Client: My target is bacterial ribosome-binding factor A, and my binder is a nanobody.

Target sequence: MSSNRVSKIESLLVTEISDIVRNELKDPRLEGVTITQARVSRDLSHAKVYVSALGGTEARDKALDVLRNLAGRIRGEFGRRAHLRVVPEIHFEPDEGIEAGMRVHELLRQLEQG

Starting nanobody: QVQLQESGGGLVQPGGSLRLSCSASGSDFPFYDMGWYRQALGKQRELVANIDIYGSTNYIDSVKGRFTISRDNAKNMVYLQMNSLKPEDTAVYFCNADDLRLFSPDDDGLYWGQGTQVTVSS

In silico complex, binder last:
């Protein structure tokens, strides 16, 4: 029961933060950014929000710096949209699952050449 | 407090159809994620279908293509259209309302109906 509710909040975070980034902030430094998933702590006080970006690790890390500087504004707008009694603090993190896939592709390419 | 009342359950042959309805009291219905859960004898209650405040739907794999959840915010109603029913769909079906504005570790904002029996047998 409660695990289903947690996944609903995590989905809401992804949906609303994606929209805030694209349609409220409209920051050109965040073009190509994708919010891929969210994980909320058991006490609901913190949310990790995972990020990928077009242009590889360097582009993603630059986008993360921008997002982290805007985290309070993003949290405020998310809270207004969701009307939540408790709004988690938002911590942007890199989505390493996409990077792991890129490493596998790179290794396969190297094996084909060697 | 929201009060939820299910209707539309009954006995039906395999391959048949039923439409479950759930009415909700009060004026906060548009803020609820609505869902249908079911509990077969001797089993845990499981999600069947969910429809969020935006109208986006989700189904468990065993009912995809056969069941359709919908909502009517003007009438405070949520529905479950169940087609191509199978004996394994036999269960008590519960309406669920989830006010995520009240989300907490203590399950504040979760509301349940009393359930309606669906029996699929030849």
């Amino acid at each position: 029961m409660s695990s289903n509710r947690v996944s609903k909040i995590e989905s809401l975070l992804v949906t609303e933060i994606s929209d805030i980034v694209r349609n409220e902030l409209k920051d050109p430094r965040l073009e190509g950014v994708t919010i891929t998933q969210a994980r909320v702590s058991r006490d609901l006080s913190h949310a990790k929000v995972y990020v990928s970006a077009l242009g590889g690790t360097e582009a993603r890390d630059k986008a993360l710096d921008v997002l982290r500087n805007l985290a309070g504004r993003i949290r405020g707008e998310f809270g207004r949209r969701a009307h939540l009694r408790v709004v988690p603090e938002i911590h942007f993190e890199p989505d390493e699952g996409i990077e792991a896939g890129m490493r596998v592709h790179e290794l396969l390419r190297q094996l084909e050449q060697g | 407090q929201v009060q939820l009342q299910e209707s539309g359950g009954g006995l039906v042959q395999p391959g048949g159809s039923l439409r479950l309805s759930c009415s909700a009291s009060g004026s906060d219905f548009p803020f609820y994620d609505m869902g249908w859960y079911r509990q077969a004898l001797g089993k845990q209650r499981e999600l069947v279908a969910n429809i969020d405040i935006y109208g986006s739907t989700n189904y468990i794999d065993s009912v995809k293509g056969r069941f359709t959840i919908s909502r009517d915010n003007a009438k405070n109603m949520v529905y479950l259209q169940m087609n191509s029913l199978k004996p394994e769909d036999t269960a008590v079906y519960f309406c669920n309302a989830d006010d995520l504005r009240l989300f907490s570790p203590d399950d504040d904002g979760l509301y349940w109906g009393q359930g309606t029996q669906v029996t699929v047998s030849s």

How does this design sit?

Consultant: All the structures and binding changes here are computed predictions, unconfirmed by measurement. Numbering runs sequentially along each chain, without an antibody scheme.

The nanobody lies against a target helix bearing Arg5, Lys8 and Ile9. In its CDR3, Asp98 forms salt bridges with that arginine and lysine, Leu100 and Phe103 supply nonpolar contacts, and Arg101, Leu102 and Asp108 reach the target loop around His83 and Arg85. Tyr54 in CDR2 meets target Leu12 and Glu16 farther along. We compare each mutant with the reference, meaning the best design so far.

Client: What happens with p.Asp98Glu and p.Leu100Trp together?

Consultant: The modelled interface deteriorates. Asp98 pairs with target Arg5 and Lys8, and Leu100 rests against Lys8 and Ile9, but the mutant cannot be placed reliably. Both side chains grow, so crowding is plausible, though either could be responsible.

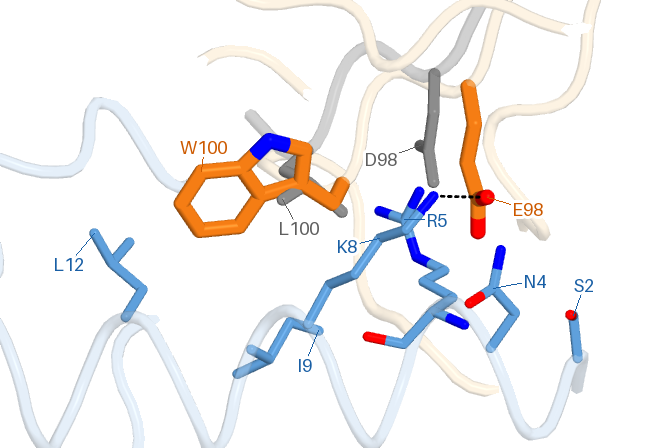
Replacements p.Asp98Glu and p.Leu100Trp near target Arg5, Lys8 and Ile9, with old side chains gray, new ones orange and target residues blue. Here and below, any dashes link polar atoms that lie close in one sampled model; the text goes by what most predictions agree on, which may be fewer bonds.

Client: And p.Ser104Thr with p.Asp108Glu, both in CDR3?

Consultant: Predicted binding is essentially unchanged, so the reference stays. Glutamate keeps the aspartate's salt bridge to target Arg85 and its backbone hydrogen bond to Arg5. Threonine, like serine, only grazes the target.

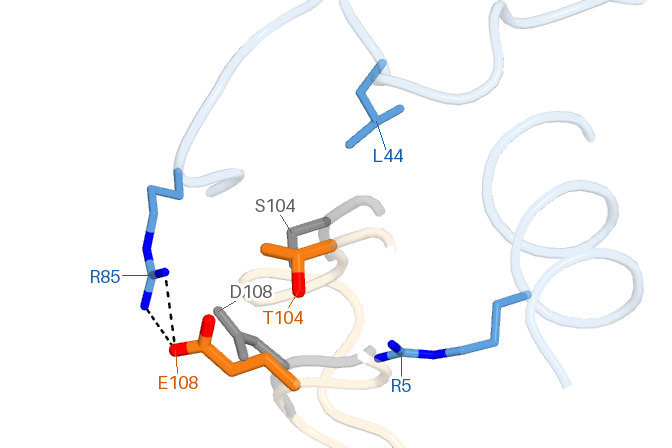
Replacements p.Ser104Thr and p.Asp108Glu with target Arg5, Leu44 and Arg85.

Client: What does p.Phe103Tyr do?

Consultant: The modelled interface improves, and this mutant becomes the reference. The ring keeps its contacts with target Arg5, Val6, Ile9 and Leu44, while the added hydroxyl allows a hydrogen bond to the backbone of target Arg42. That probably anchors the ring without sacrificing its nonpolar fit.

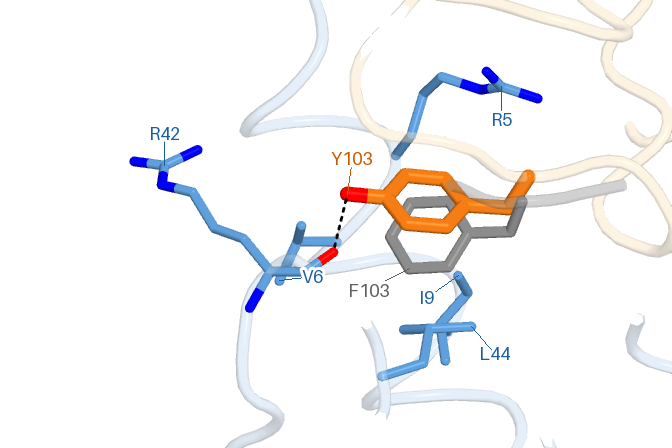
Replacement p.Phe103Tyr among target Arg5, Val6, Ile9, Arg42 and Leu44.

Client: How about p.Ser104Asp?

Consultant: It is a far poorer predicted binder. Serine just brushes target Arg5 and Arg85, so an acid might seem attractive, yet no dependable pose emerges. Those faint contacts don't explain the loss; aspartate may disturb the shape of CDR3.

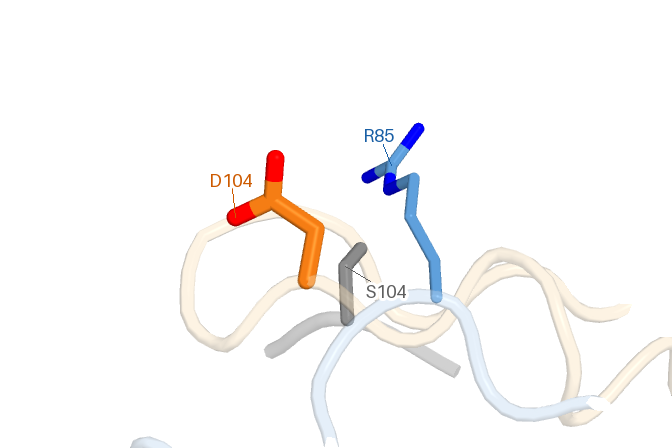
Replacement p.Ser104Asp beside target Arg85.

Client: What about p.Asp33Glu in CDR1?

Consultant: The modelled interface holds steady, and we keep the reference. Either acid lies against target Lys8, suggesting room for a longer side chain when the negative charge is retained.

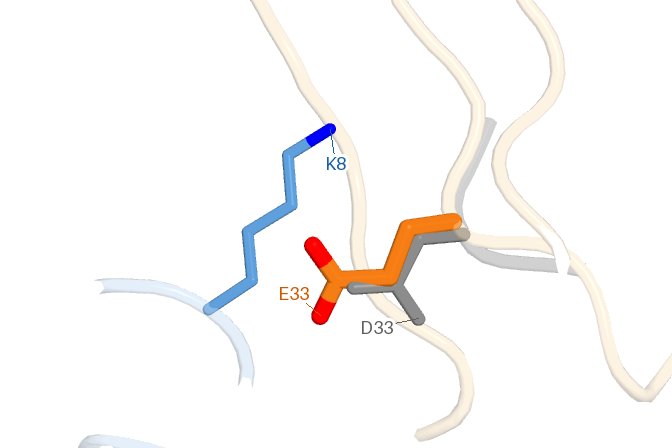
Replacement p.Asp33Glu beside target Lys8.

Client: And p.Leu100Trp by itself?

Consultant: The modelled interface deteriorates sharply. Leucine fits against target Lys8 and Ile9, whereas tryptophan leaves the binder's position uncertain. This replacement is damaging alone, probably because the large, rigid indole cannot fit against the helix.

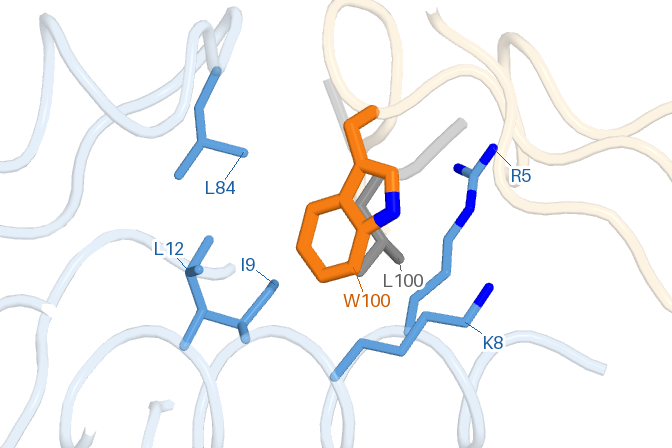
Replacement p.Leu100Trp near target Lys8, Ile9 and Leu12.

Client: How does p.Leu110Pro fare?

Consultant: That makes a much poorer predicted binder. Leu110, late in CDR3, leans on target Arg5, and the proline mutant has no trustworthy placement. Proline offers less nonpolar reach and restricts the backbone, and either could matter.

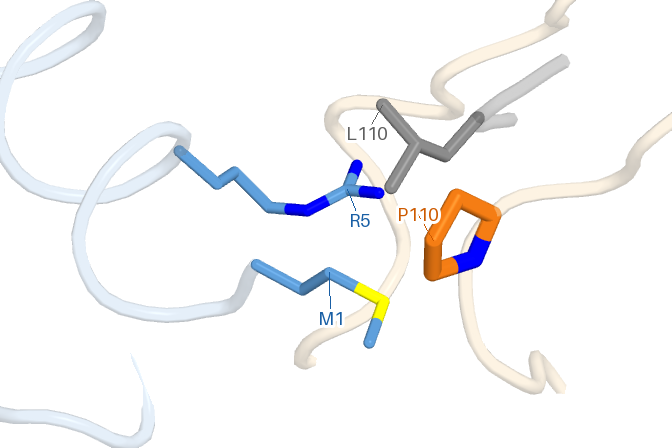
Replacement p.Leu110Pro with target Met1 and Arg5.

Client: Suppose we combine p.Tyr54Phe and p.Leu102Arg?

Consultant: The modelled interface deteriorates greatly, with no settled pose. Tyr54 covers target Leu12 and Thr15 and hydrogen-bonds to Glu16, which phenylalanine's side chain cannot do. Leu102 lies against target Arg85, where another arginine could be repelled. The pair doesn't separate these explanations.

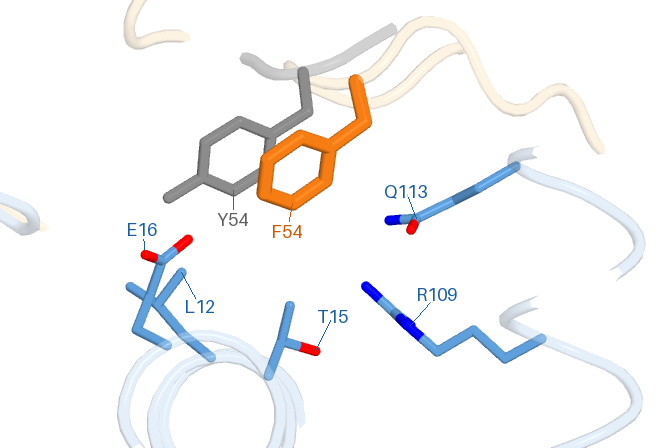
Replacement p.Tyr54Phe near target Leu12, Thr15 and Glu16.

Client: What of p.Asn50Leu with p.Asp107Glu?

Consultant: This mutant is a poorer predicted binder. In CDR2, leucine makes fuller contact with target Lys8 than asparagine does, while either acid at CDR3 position 107 only skims target Arg5. The contacts don't account for the decline, and added contact evidently guarantees nothing.

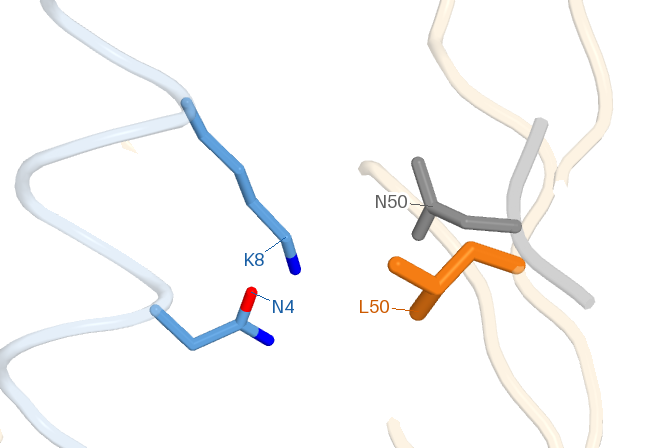
Replacement p.Asn50Leu with target Asn4 and Lys8.

Client: And p.Asp33Leu?

Consultant: Here the modelled interface deteriorates severely. Aspartate sits against target Lys8, but leucine yields no reliable arrangement. Since glutamate is tolerated, the likely problem is losing a polar, negative group beside the lysine.

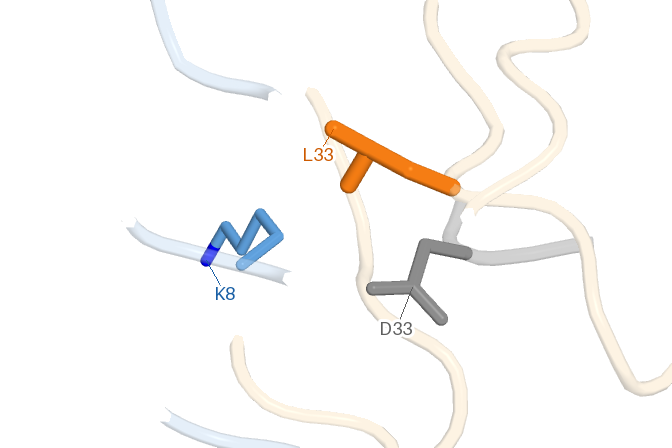
Replacement p.Asp33Leu beside target Lys8.

Client: What comes of p.Asp99Pro plus p.Tyr103Leu?

Consultant: A far poorer predicted binder, whose docking is uncertain. Asp99 has only a glancing contact with target Arg5, but proline could reshape CDR3. Leucine removes Tyr103's ring and the hydroxyl that can reach target Arg42. Either replacement might suffice.

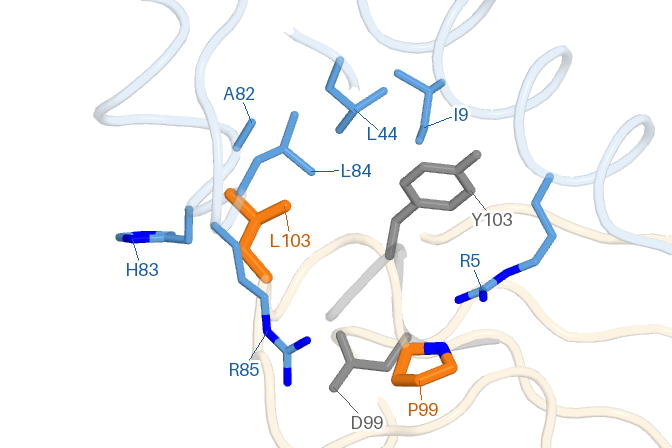
Replacements p.Asp99Pro and p.Tyr103Leu, overlaid on the earlier pose, near target Arg5, Ile9 and Leu44.

Client: How about p.Tyr103Arg alone?

Consultant: The modelled interface deteriorates drastically, and no convincing pose remains. Tyrosine nestles among target Val6, Ile9 and Leu44, with Arg5 and Arg42 alongside. A flexible, positive side chain probably suits neither the nonpolar residues nor the neighbouring arginines.

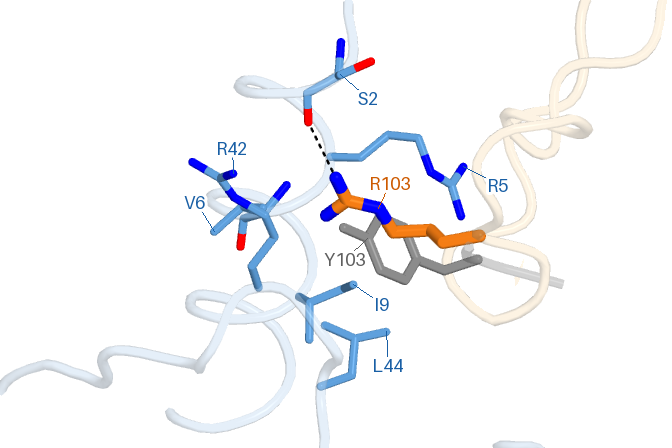
Replacement p.Tyr103Arg among target Arg5, Val6, Ile9, Arg42 and Leu44.

Client: What about p.Ser56Lys and p.Asn58Asp in CDR2?

Consultant: The mutant is a better predicted binder, and both replacements enter the reference. Neither position touches the target consistently, before or after, so contacts don't explain the gain. An effect on CDR2's shape or on longer-range electrostatics is possible, and neither replacement can be singled out.

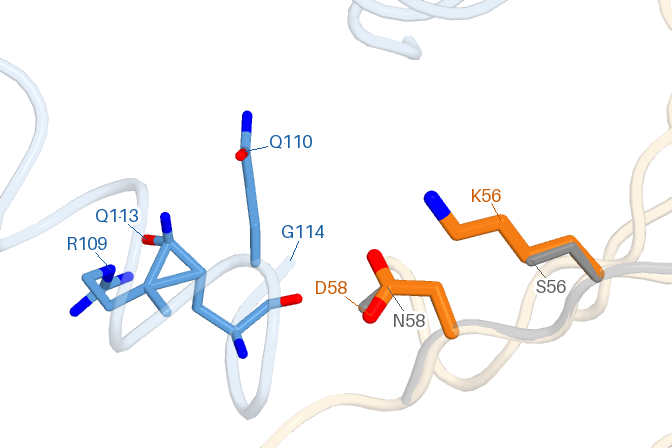
Replacements p.Ser56Lys and p.Asn58Asp, with the old binder overlaid on the new pose, and target Arg109, Gln110, Gln113 and Gly114.

Client: And p.Asp33Asn with p.Leu100Phe?

Consultant: The modelled interface deteriorates heavily, leaving the pose unresolved. Asp33, now in only light contact with target Lys8, loses its charge, and an aromatic ring replaces the leucine against target Lys8 and Ile9. Both echo earlier losses at these positions, although their shares are unknown.

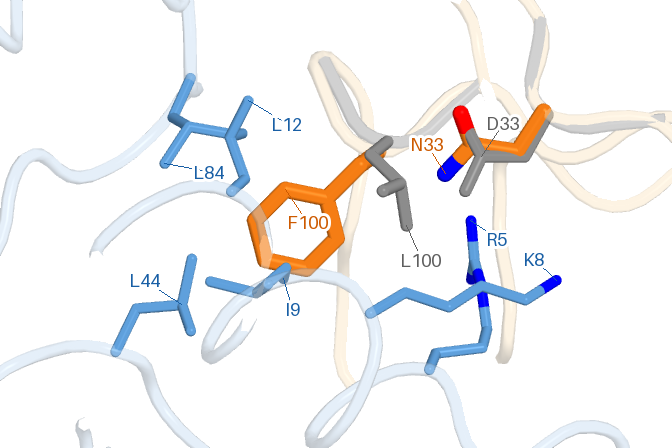
Replacements p.Asp33Asn and p.Leu100Phe, overlaid on the earlier pose, near target Lys8, Ile9 and Leu12.

Client: How do p.Tyr54Arg and p.Leu110Phe work together?

Consultant: They give a much poorer predicted binder with no secure placement. Arginine could in principle pair with target Glu16, but it gives up tyrosine's ring against Leu12 and Thr15. Phenylalanine may fit less well than leucine beside target Arg5. We can't tell which matters more.

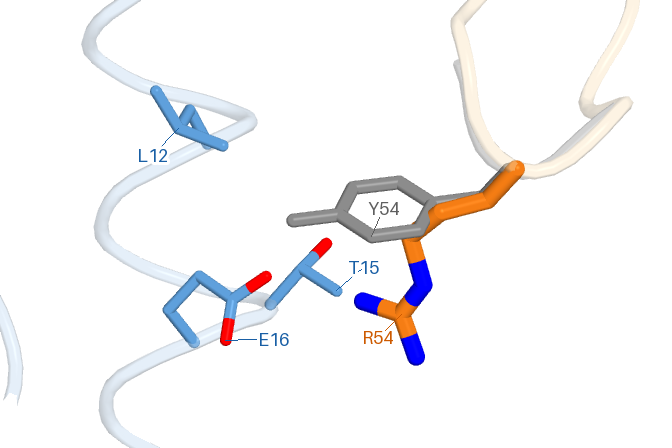
Replacement p.Tyr54Arg, overlaid on the earlier pose, with target Leu12, Thr15 and Glu16.

Client: What happens with p.Leu102Glu and p.Ser104Thr?

Consultant: The modelled interface improves, so we carry both forward. Where Leu102 rests against target Arg85, Glu102 makes a backbone hydrogen bond to it, and Thr104 presses against that arginine, which serine only brushes. Meanwhile, binder Asp108 loses its salt bridge to Arg85, and Tyr103 its contact with target Val6.

Negative charge near the arginine may help, though Glu102 shows no salt bridge. Threonine brings no clear gain in its earlier pairing, but neither replacement is isolated, so the credit belongs to the pair.

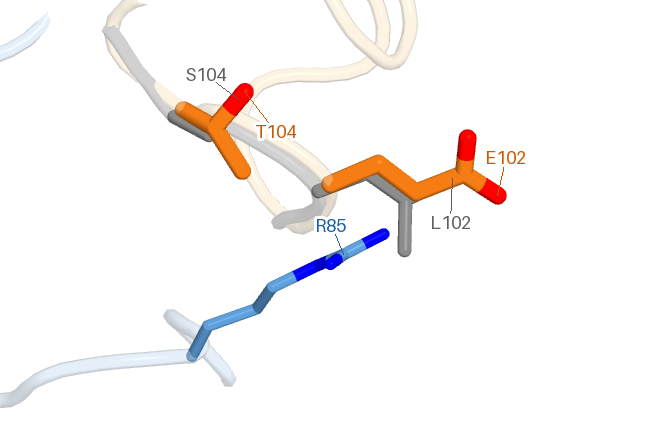
Replacements p.Leu102Glu and p.Ser104Thr beside target Arg85.

Client: And p.Asp98Gln?

Consultant: It is a far poorer predicted binder, with no dependable pose. Neutral glutamine cannot reproduce aspartate's salt bridges to target Arg5 and Lys8. Lost charge is the likely cause, although the extra length may also count, as the earlier mutant containing glutamate here fares poorly too.

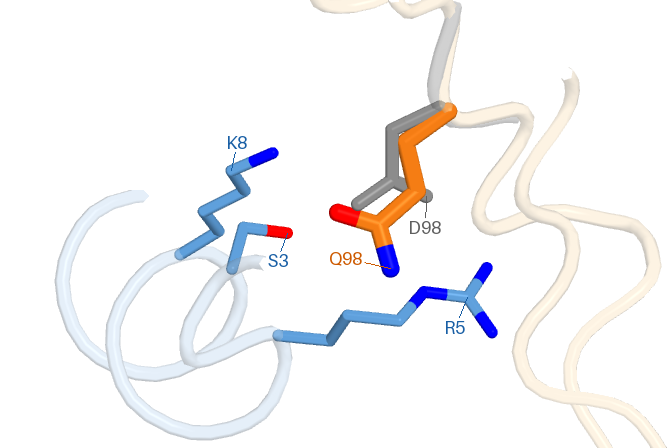
Replacement p.Asp98Gln, overlaid on the earlier pose, with target Ser3, Arg5 and Lys8.

Client: What about p.Arg101Glu with p.Leu110Asp?

Consultant: The modelled interface deteriorates steeply, and the binder's placement becomes doubtful. In the reference, Arg101 lies along target His83 and Leu110 along target Arg5. Shorter acidic side chains may sacrifice those contacts or repel the acids already in CDR3, but the individual effects are unknown.

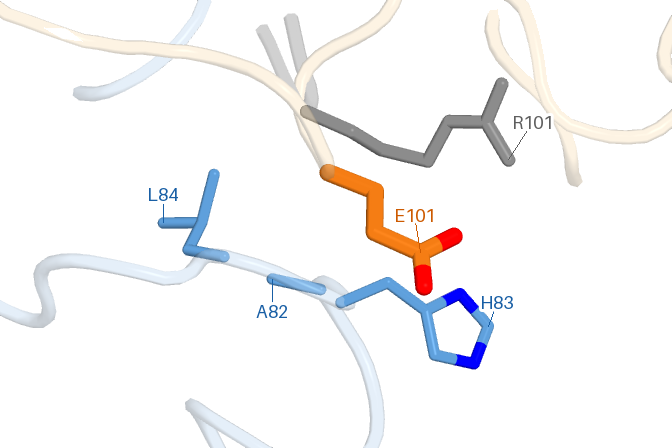
Replacement p.Arg101Glu near target Ala82, His83 and Leu84.

Client: How does p.Tyr103Phe behave in the current reference?

Consultant: This reversal makes a much poorer predicted binder. The ring still meets target Arg5, Ile9 and Leu44 and now touches Met1, but the hydrogen bond to the Arg42 backbone disappears. Binder Pro105 also loses contact with Arg42, while binder Asn50 gains a hydrogen bond to target Lys8. With the forward replacement, this suggests that the hydroxyl helps secure CDR3 against the Arg42 loop.

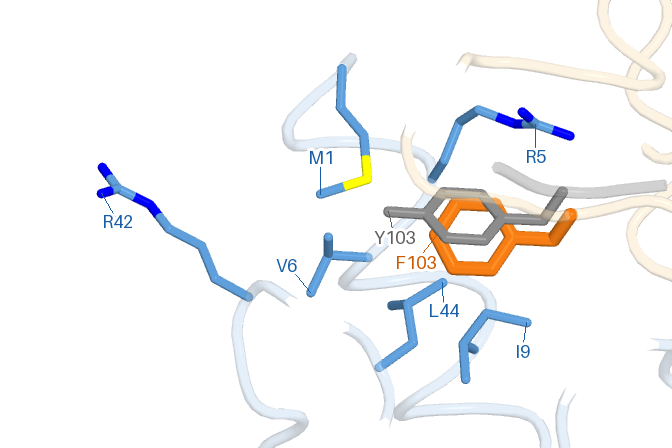
Replacement p.Tyr103Phe among target Met1, Arg5, Ile9, Arg42 and Leu44.

Client: Which design comes out best overall?

Consultant: The one carrying p.Ser56Lys, p.Asn58Asp, p.Leu102Glu, p.Phe103Tyr and p.Ser104Thr. It is a far better predicted binder than the start, and its interface is modelled with confidence.

Final nanobody: QVQLQESGGGLVQPGGSLRLSCSASGSDFPFYDMGWYRQALGKQRELVANIDIYGKTDYIDSVKGRFTISRDNAKNMVYLQMNSLKPEDTAVYFCNADDLREYTPDDDGLYWGQGTQVTVSS

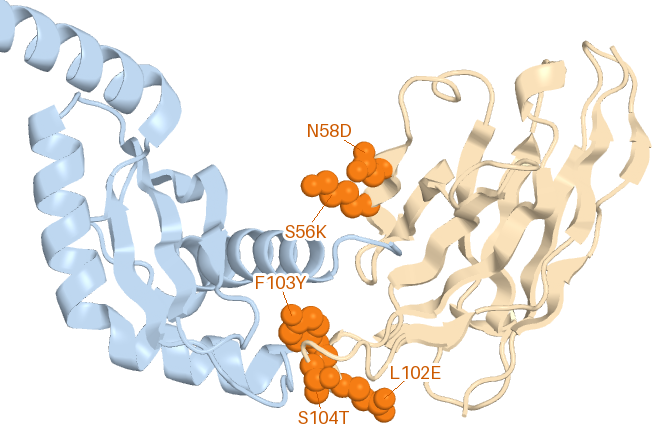
The whole final complex, with the target pale blue, the binder pale orange and side chains that differ from the start as orange spheres.

Client: So what does this target want from a binder?

Consultant: The predictions favor a CDR3 fitted closely around target Arg5, Lys8 and Ile9. The clearest preference is tyrosine at binder position 103, offering a ring to target Ile9 and Leu44 and a hydroxyl to the Arg42 backbone. They also favor Asp98 for salt bridges with target Arg5 and Lys8, either acid at position 33 beside Lys8, and leucines at 100 and 110 against the helix.

At the edges, binder Tyr54 supplies a ring and hydrogen bond around target Leu12 and Glu16, and Arg101 meets target His83, though neither is varied alone. Glu102 with Thr104 is favored beside target Arg85. So is the binder's Lys56 and Asp58 pair, for reasons the contacts leave open.

The predictions argue against tryptophan at 100, proline at 110, glutamine at 98, leucine at 33, and arginine or phenylalanine at 103. They also disfavor aspartate at 104: although this target surface is rich in positive charge, an added acid appears useful only where its position and shape fit.